# Substitutions in a minibinder against PatD

The target is the heterocyst frequency control protein PatD, from Cyanobacteriota.

Target sequence: MIFAIAAVTSAMSTAVQAFQSHLSTVSDLCQRANPNPRDLQGHFLTVQQLFQQQILPLGTDDAPNGPNLQPVLTEMSRTLRLIAMDVAFLQTARQPHTRHQRQHQMLTKLTQLEAFTTNLQQTLSQGQG

Starting binder sequence: DEETLLRLLRRLFRAIRGFSKEDRDYFRRNFREFFREEEEDAEGGNDGDDDDPAAAAAAERALLSIIRFLLRVFLA

Structure prediction before any mutation:
Amino acid sequence: MIFAIAAVTSAMSTAVQAFQSHLSTVSDLCQRANPNPRDLQGHFLTVQQLFQQQILPLGTDDAPNGPNLQPVLTEMSRTLRLIAMDVAFLQTARQPHTRHQRQHQMLTKLTQLEAFTTNLQQTLSQGQG
Amino acid sequence: DEETLLRLLRRLFRAIRGFSKEDRDYFRRNFREFFREEEEDAEGGNDGDDDDPAAAAAAERALLSIIRFLLRVFLA
């Protein structure tokens, strides 16, 4: 019993750590002066796929502590949708000031998403108890 | 292509109907900003040359790219 619970929690933490790693890559790209739009879009799509395939399932009724994770997963899903809008429209900003303003807005949301991810990880750790 | 653009745009607006008012407004602001920049580009080039087919095609491709990317994310 205890070892099976620890193994499940470790696998869930590994999924969250992989998500954090890819999210950090998107943040790094967004902080560059002239991010390649294809690179940014591609890495964001990877983050989105990881969220759908590995993070969102953590909140199902079949998962340990799933219902307790739903509020933070809902906020993360909303934040990802808003970042998607930033990614999509960044490539059309022609003026440097407009581009930098959009990058700043996107980074703000990426920081919020990183904070939600930390919250998720803390809730997963509390579910052991 | 104009028919494809309108079809995809209708799909995108349907996809965001479930968003909060605040999030829909955020989308609308981004969308209006795109068209405002396109209008400024057209006005900045003297009126006699506002029928540049290459620029119109490029704007359409950019808009299609935006719509396809967002549909891919929102409908995933």
């Amino acid at each position: 019993m205890i070892f099976a619970i620890a193994a499940v929690t470790s696998a869930m933490s590994t999924a969250v750590q992989a998500f954090q790693s890819h999210l950090s890559t998107v943040s790094d790209l967004c902080q560059r002066a002239n991010p390649n739009p294809r690179d940014l879009q591609g890495h964001f799509l990877t983050v989105q796929q990881l969220f759908q395939q590995q993070i969102l399932p953590l909140g199902t009724d079949d998962a340990p502590n799933g219902p307790n994770l739903q509020p933070v997963l809902t906020e993360m899903s909303r934040t990802l949708r808003l970042i998607a809008m930033d990614v999509a429209f960044l490539q059309t900003a022609r003026q440097p000031h407009t581009r930098h303003q959009r990058q700043h807005q996107m980074l703000t949301k990426l920081t919020q998403l990183e904070a939600f991810t930390t919250n998720l990880q803390q809730t997963l750790s509390q579910g052991q108890g | 292509d104009e028919e494809t653009l309108l079809r995809l745009l209708r799909r995108l607006f349907r996809a965001i109907r479930g968003f909060s008012k605040e999030d829909r407004d955020y989308f609308r602001r981004n969308f209006r900003e795109f068209f405002r920049e396109e209008e400024e580009d057209a006005e900045g080039g003297n009126d006699g040359d506002d029928d540049d087919p290459a620029a119109a095609a490029a704007a359409e491709r950019a808009l299609l790219s935006i719509i396809r990317f967002l549909l891919r994310v929102f409908l995933a």

All structures and effects here come from computed predictions and comparisons between them, not from measurements.

## Design 1: E22L+F34Y

E22L+F34Y is expected to reduce affinity relative to the starting binder. Both positions lie in the binder's second helix. Leucine cannot keep the salt bridge from E22 to target R78, while tyrosine rests against target F89 and T92 as F34 does. Either the lost charge or the added hydroxyl could be responsible. The starting binder remains the parent, the best design so far and the basis for the next.

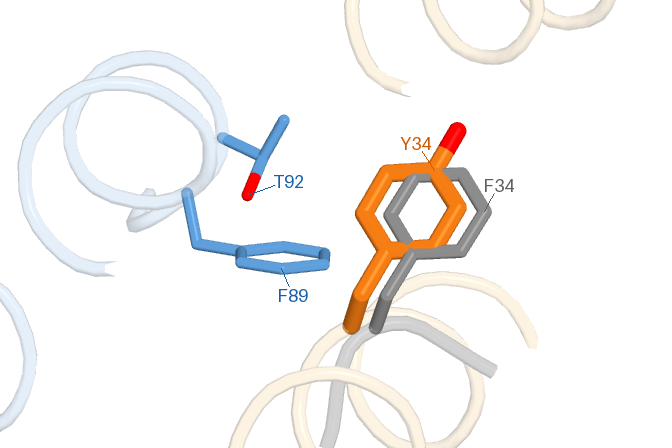
F34Y beside target F89 and T92, with the old side chain in gray, the new one in orange and target residues in blue. Throughout, dashed lines are the polar contacts of just the one model drawn; the description keeps to bonds found in a majority of the models.

## Design 2: E38R+S65Q

The prediction for E38R+S65Q is enhanced affinity, and this design becomes the parent. In the second helix, E38 has no lasting partner, whereas arginine lies against target R94 despite their like charges. Position 65, in the third helix, only grazes target Q91 before and after.

The benefit may be indirect. Binder E33 gains a salt bridge to target R102, D41 a hydrogen bond to target Q95, and A62 contact with target T92, although F27 leaves target F89.

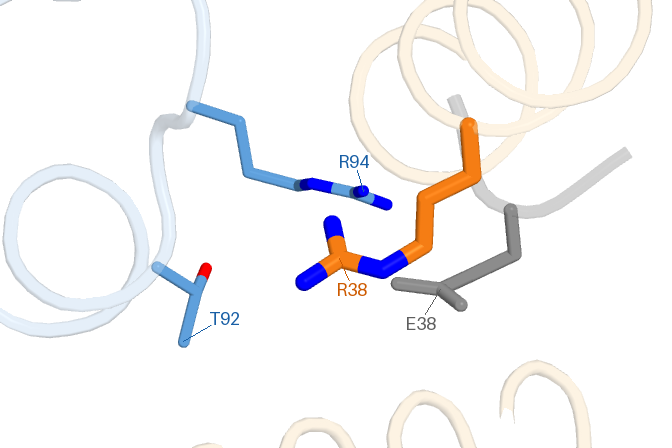
E38R with target T92 and R94.

## Design 3: F27Y+V73F

F27Y+V73F is set aside because it is expected to reduce affinity. Tyrosine keeps contact with target M85 and adds a hydrogen bond to the backbone of target R81. In the third helix, phenylalanine retains valine's contacts with target F44, Q48 and A84 and also reaches L80 and R81. However, binder F19 and F74 both lose target M85, suggesting that the larger side chains displace their neighbors.

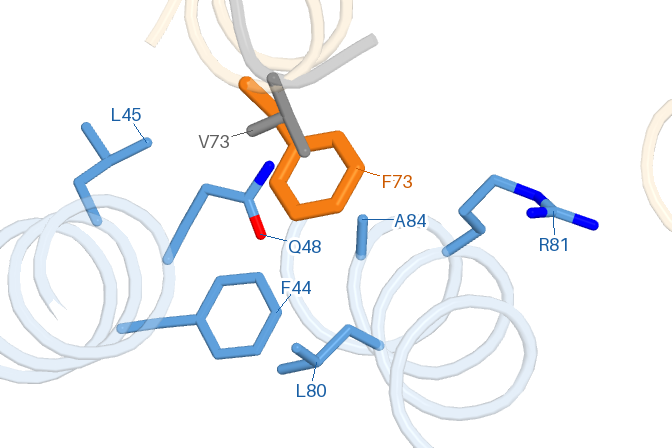
V73F among target F44, Q48, L80, R81 and A84.

## Design 4: E37R+L70I

With E37R+L70I, predicted affinity falls sharply, and the parent stands. Binder E37 lies along the target's A93 to Q95 loop, hydrogen bonding to the backbone of R94 and Q95 and to nearby T98. Arginine, whose side chain cannot accept bonds from backbone amides, keeps only T98.

In the third helix, L70 covers target A84, M85 and A88, but isoleucine, which branches closer to the backbone, reaches only A88. Polar and nonpolar contacts vanish together, so either loss could drive the result.

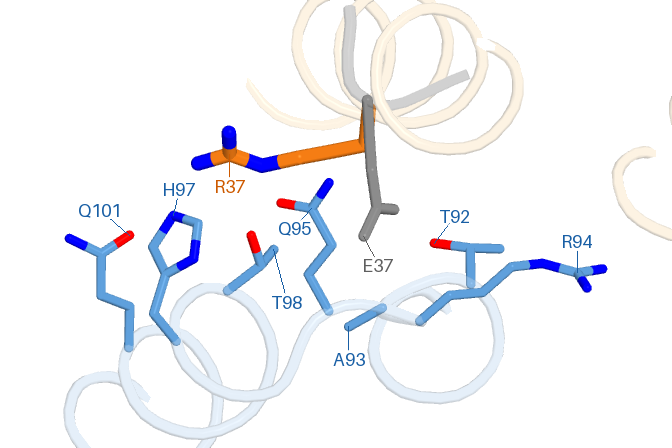
E37R beside target A93, R94, Q95 and T98.

## Design 5: E22Y+R38D

E22Y+R38D is expected to reduce affinity and is not kept. Tyrosine settles against target R78, which E22 only brushes in this parent. Aspartate turns the like-charge pairing with target R94 into a salt bridge, and binder F27 regains target F89. These changes look favorable, so the contacts do not explain the outcome.

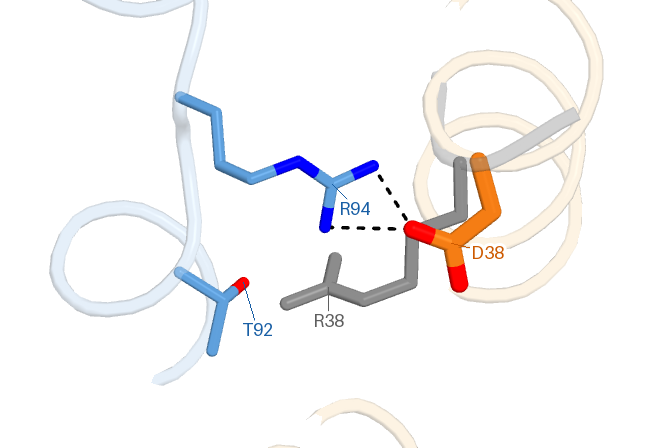
R38D near target T92 and R94.

## Design 6: S20P+L70F

Reduced affinity is expected from S20P+L70F, so neither substitution carries forward. In a binder loop, proline exchanges a faint contact with target R78 for one with R81. Phenylalanine at 70 gains target F89 but gives up A84, and binder F74 loses target M85. The ring may fit this site less well than leucine, though proline could also constrain the loop unfavorably.

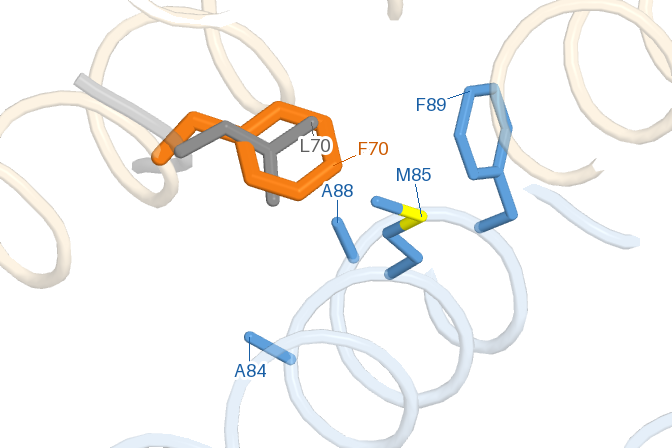
L70F with target A84, M85, A88 and F89.

## Design 7: E33P+F34Y

E33P+F34Y lowers predicted affinity, leaving the parent in place. Proline removes the salt bridge from E33 to target R102, and tyrosine at 34 keeps target T92 but loses F89. One turn along, binder E37 loses its hydrogen bonds to the target loop's backbone. Proline lacks the amide hydrogen that a helix uses, so it may distort this stretch. F34Y has now appeared in two unfavorable pairs, but never alone.

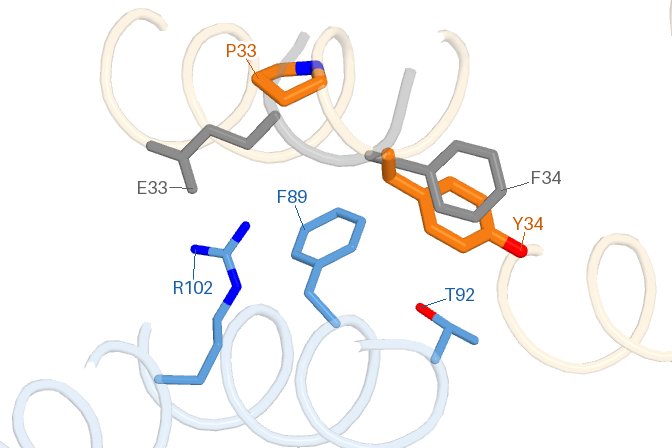
E33P+F34Y with target F89, T92 and R102.

## Design 8: G44Q+R68L

G44Q+R68L is expected to leave affinity about the same and is not adopted. Neither position 44 in the second helix nor 68 in the third holds a lasting target contact, before or after. A salt bridge appears between binder D47 and target R94, without evident benefit.

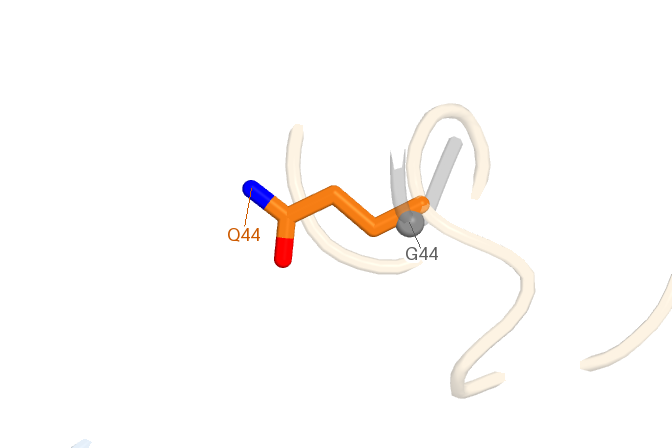
G44Q, with no target residue close enough to be drawn.

## Design 9: N30W+I66W

The pair N30W+I66W is expected to reduce affinity and is dropped. In the second helix, tryptophan at 30 keeps target F89, adds A88 and trades a hydrogen bond to R102 for one to T92. In the third, tryptophan at 66 spreads toward target Q41, V87 and Q91 but leaves F89. Binder F31 and F34 lose F89 too. Although binder Y26 gains it, the bulky rings probably disturb the cluster around this target side chain.

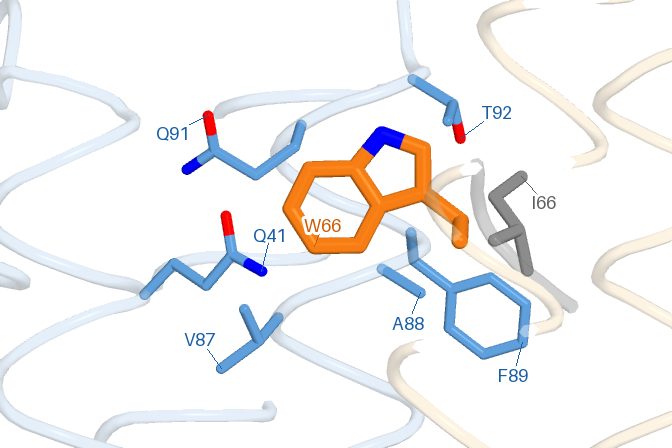
I66W among target Q41, V87, A88, F89, Q91 and T92.

## Design 10: S20Q+N30E

Predicted affinity hardly moves with S20Q+N30E, and the parent is retained. Glutamine forms a hydrogen bond to target R78, which serine scarcely reaches. Glutamate at 30 replaces a hydrogen bond to target R102 with a salt bridge, but sits near the negative target D86, and binder E33 loses its own bridge to R102. The gains and costs may cancel.

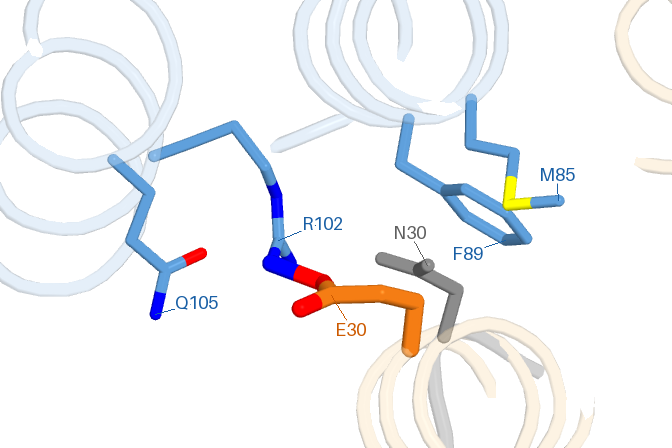
N30E with target M85, F89, R102 and Q105.

## Design 11: E22D+F74Y

No clear change in affinity is expected from E22D+F74Y, which is not kept. The shorter aspartate loses a marginal contact with target R78. In the third helix, tyrosine at 74 stays against target R81, bonds to its backbone and exchanges target M85 for A84. The new hydrogen bond may only repay the cost of removing water from the hydroxyl.

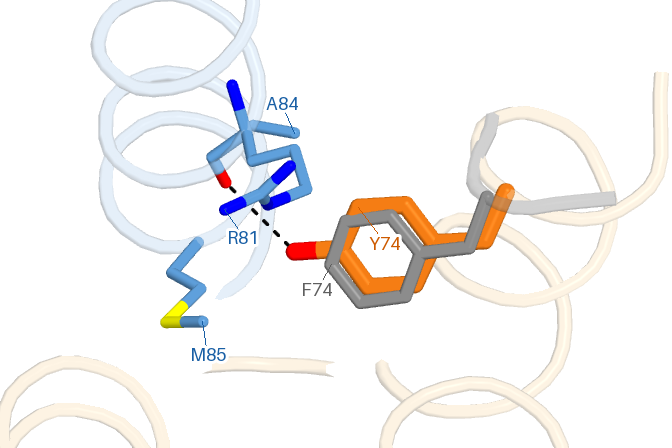
F74Y beside target R81, A84 and M85.

## Design 12: F27L+E37D

F27L+E37D is expected to enhance affinity, and both substitutions join E38R+S65Q in the new parent. Where F27 touches only target M85, leucine touches both M85 and F89. Aspartate at 37 gives up target A93 but preserves the hydrogen bonds to target T98 and the backbone of R94 and Q95. Binder E40 also gains a hydrogen bond to target H97.

Leucine may fit the nonpolar surface better, or the shorter acid may hold the loop with less flexibility to lose. Their contributions cannot be separated.

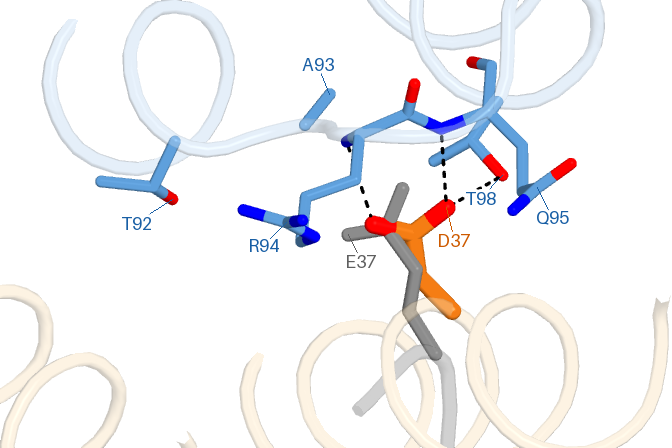
E37D beside target A93, R94, Q95 and T98.

## Design 13: D41A+I66T

Against the new parent, D41A+I66T has about the same predicted affinity and is not adopted. Alanine still touches target R94 but forfeits the salt bridge to it and the hydrogen bond to target Q95. Threonine keeps target A88 and F89 while losing T92. Binder R38 gains a bond to the backbone of T92, which may compensate, or the lost contacts may contribute little.

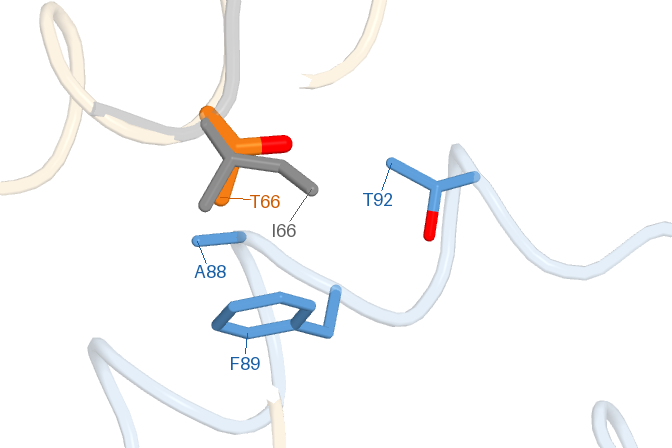
I66T with target A88, F89 and T92.

## Design 14: Q65H+A76H

Q65H+A76H is expected to make little difference to affinity, so the parent stays. Histidine at 65 skims target Q91, as glutamine does, and also Q41. At the binder's C terminus, residue 76 remains only loosely in touch with target Q52. Both positions seem too peripheral for these substitutions to matter.

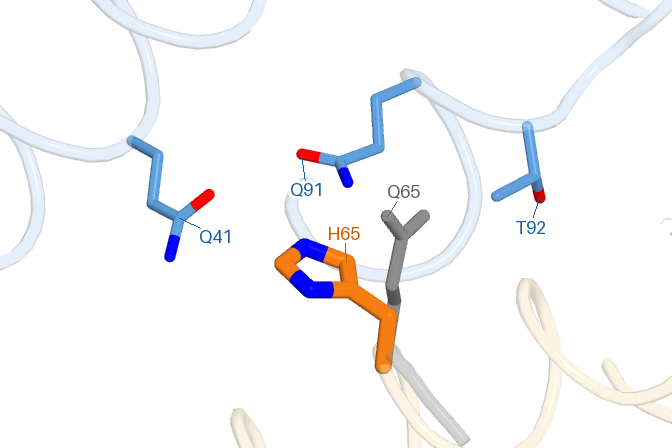
Q65H near target Q41, Q91 and T92.

## Design 15: D23Q+R72L

Affinity is predicted to hold steady with D23Q+R72L, and neither is carried forward. In the second helix, D23 forms salt bridges to target R78 and R81, whereas glutamine offers a hydrogen bond to R81 and keeps contact with target L82. In the third, leucine rests on target L45, which R72 only grazes. Added nonpolar contact could offset the lost charge pairing.

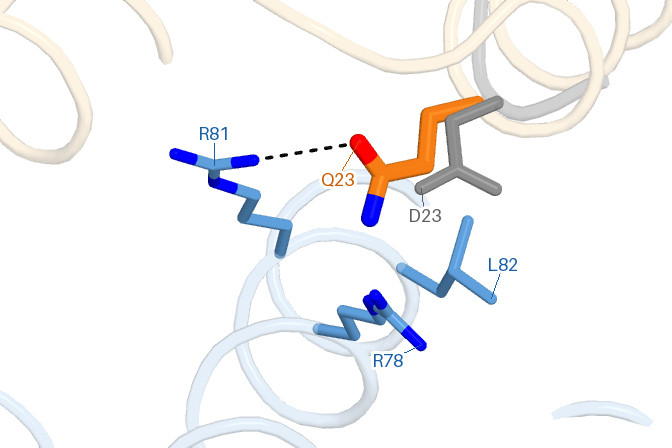
D23Q with target R78, R81 and L82.

## Design 16: D23E+E33V

D23E+E33V leaves expected affinity essentially unchanged and does not replace the parent. Glutamate at 23 still touches target R78 and L82 but forms a salt bridge only with R81. Valine at 33 touches target R102 without the former charge pairing, and binder R38 bonds to the backbone of target T92. The lost bridges appear dispensable here, perhaps because water competes for these charges.

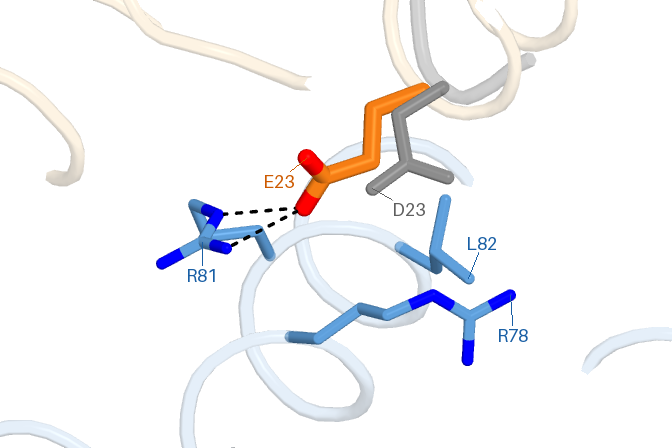
D23E beside target R78, R81 and L82.

## Design 17: E22D+I66L

For E22D+I66L, predicted affinity is similar to that of the parent, which is retained. Neither acid at 22 engages the target in this background. Leucine at 66 keeps target A88 and F89 and loses T92, while binder R38 bonds to the backbone of T92. Threonine gives the same pattern, suggesting that position 66 tolerates several moderately sized side chains.

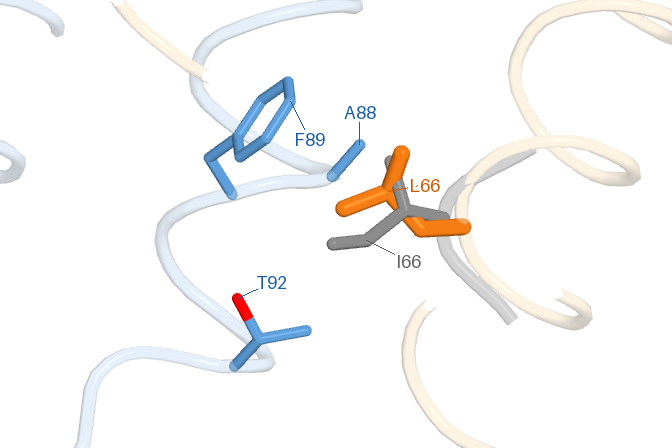
I66L with target A88, F89 and T92.

## Design 18: A62G+R72K

A62G+R72K is expected to have no appreciable effect on affinity and is not kept. Both sites are in the third helix. Glycine removes the methyl group that meets target T92, while lysine makes fuller contact with target L45 than arginine does. These small changes may balance, or each may be unimportant.

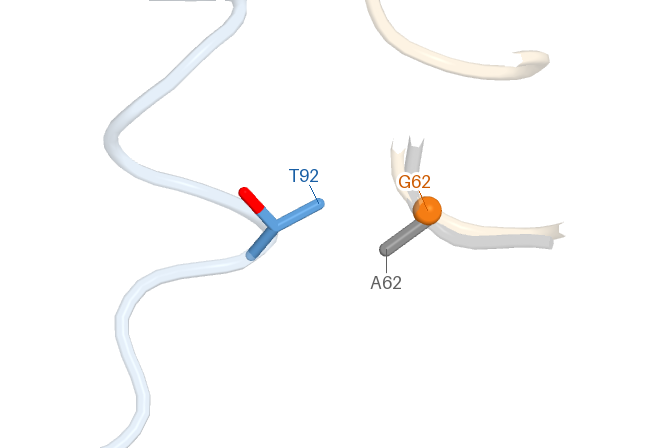
A62G near target T92.

## The final design

Design 12 is the best overall. It carries F27L+E37D+E38R+S65Q, is expected to have higher affinity than the starting binder, and has a confidently predicted interface.

Final binder sequence: DEETLLRLLRRLFRAIRGFSKEDRDYLRRNFREFFRDREEDAEGGNDGDDDDPAAAAAAERALLQIIRFLLRVFLA

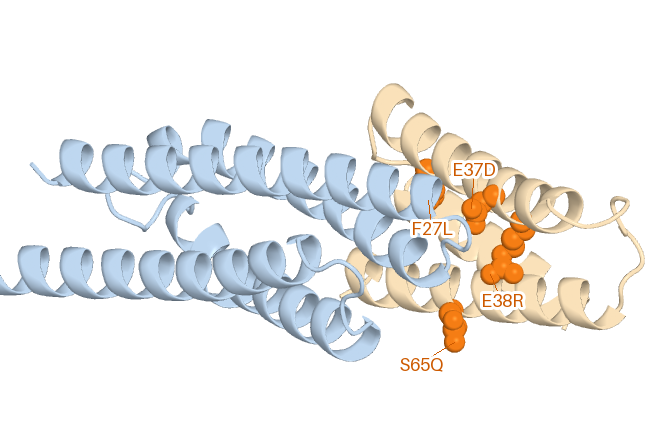
The final complex, with the target in pale blue, the binder in pale orange and side chains that differ from the start as orange spheres.

## What PatD wants from a binder

The predictions favor a closely fitted nonpolar surface over target A84, M85, A88 and F89. Binder F19, L27, F31, F34, I66, L70 and F74 supply it, and F69 and V73 extend it toward target F44. Leucine is the favored choice at 27 and 70, while 66 appears to accept isoleucine, leucine or threonine. Binder Y26, never varied, combines contact with target M85 and hydrogen bonds to target D86 and K109.

Around this core, the predictions favor an acid at binder 37 to accept hydrogen bonds from the target's R94 and Q95 backbone, with aspartate in the best design. Arginine at 38 is also favored, despite the neighboring positive charge. Polar residues at binder 23 and 30 meet target R81 and R102, respectively, but individual salt bridges from 23, 33 and 41 seem replaceable.

The predictions disfavor designs with larger aromatic residues at 30, 66, 70 or 73, tyrosine at 27 or 34, isoleucine at 70, proline at 33 and especially the pair containing arginine at 37. Because substitutions come in pairs, each single-position preference is an inference. Overall, they favor preserving the fit around target M85 and F89 and the bonds to the target loop over adding bulk or salt bridges.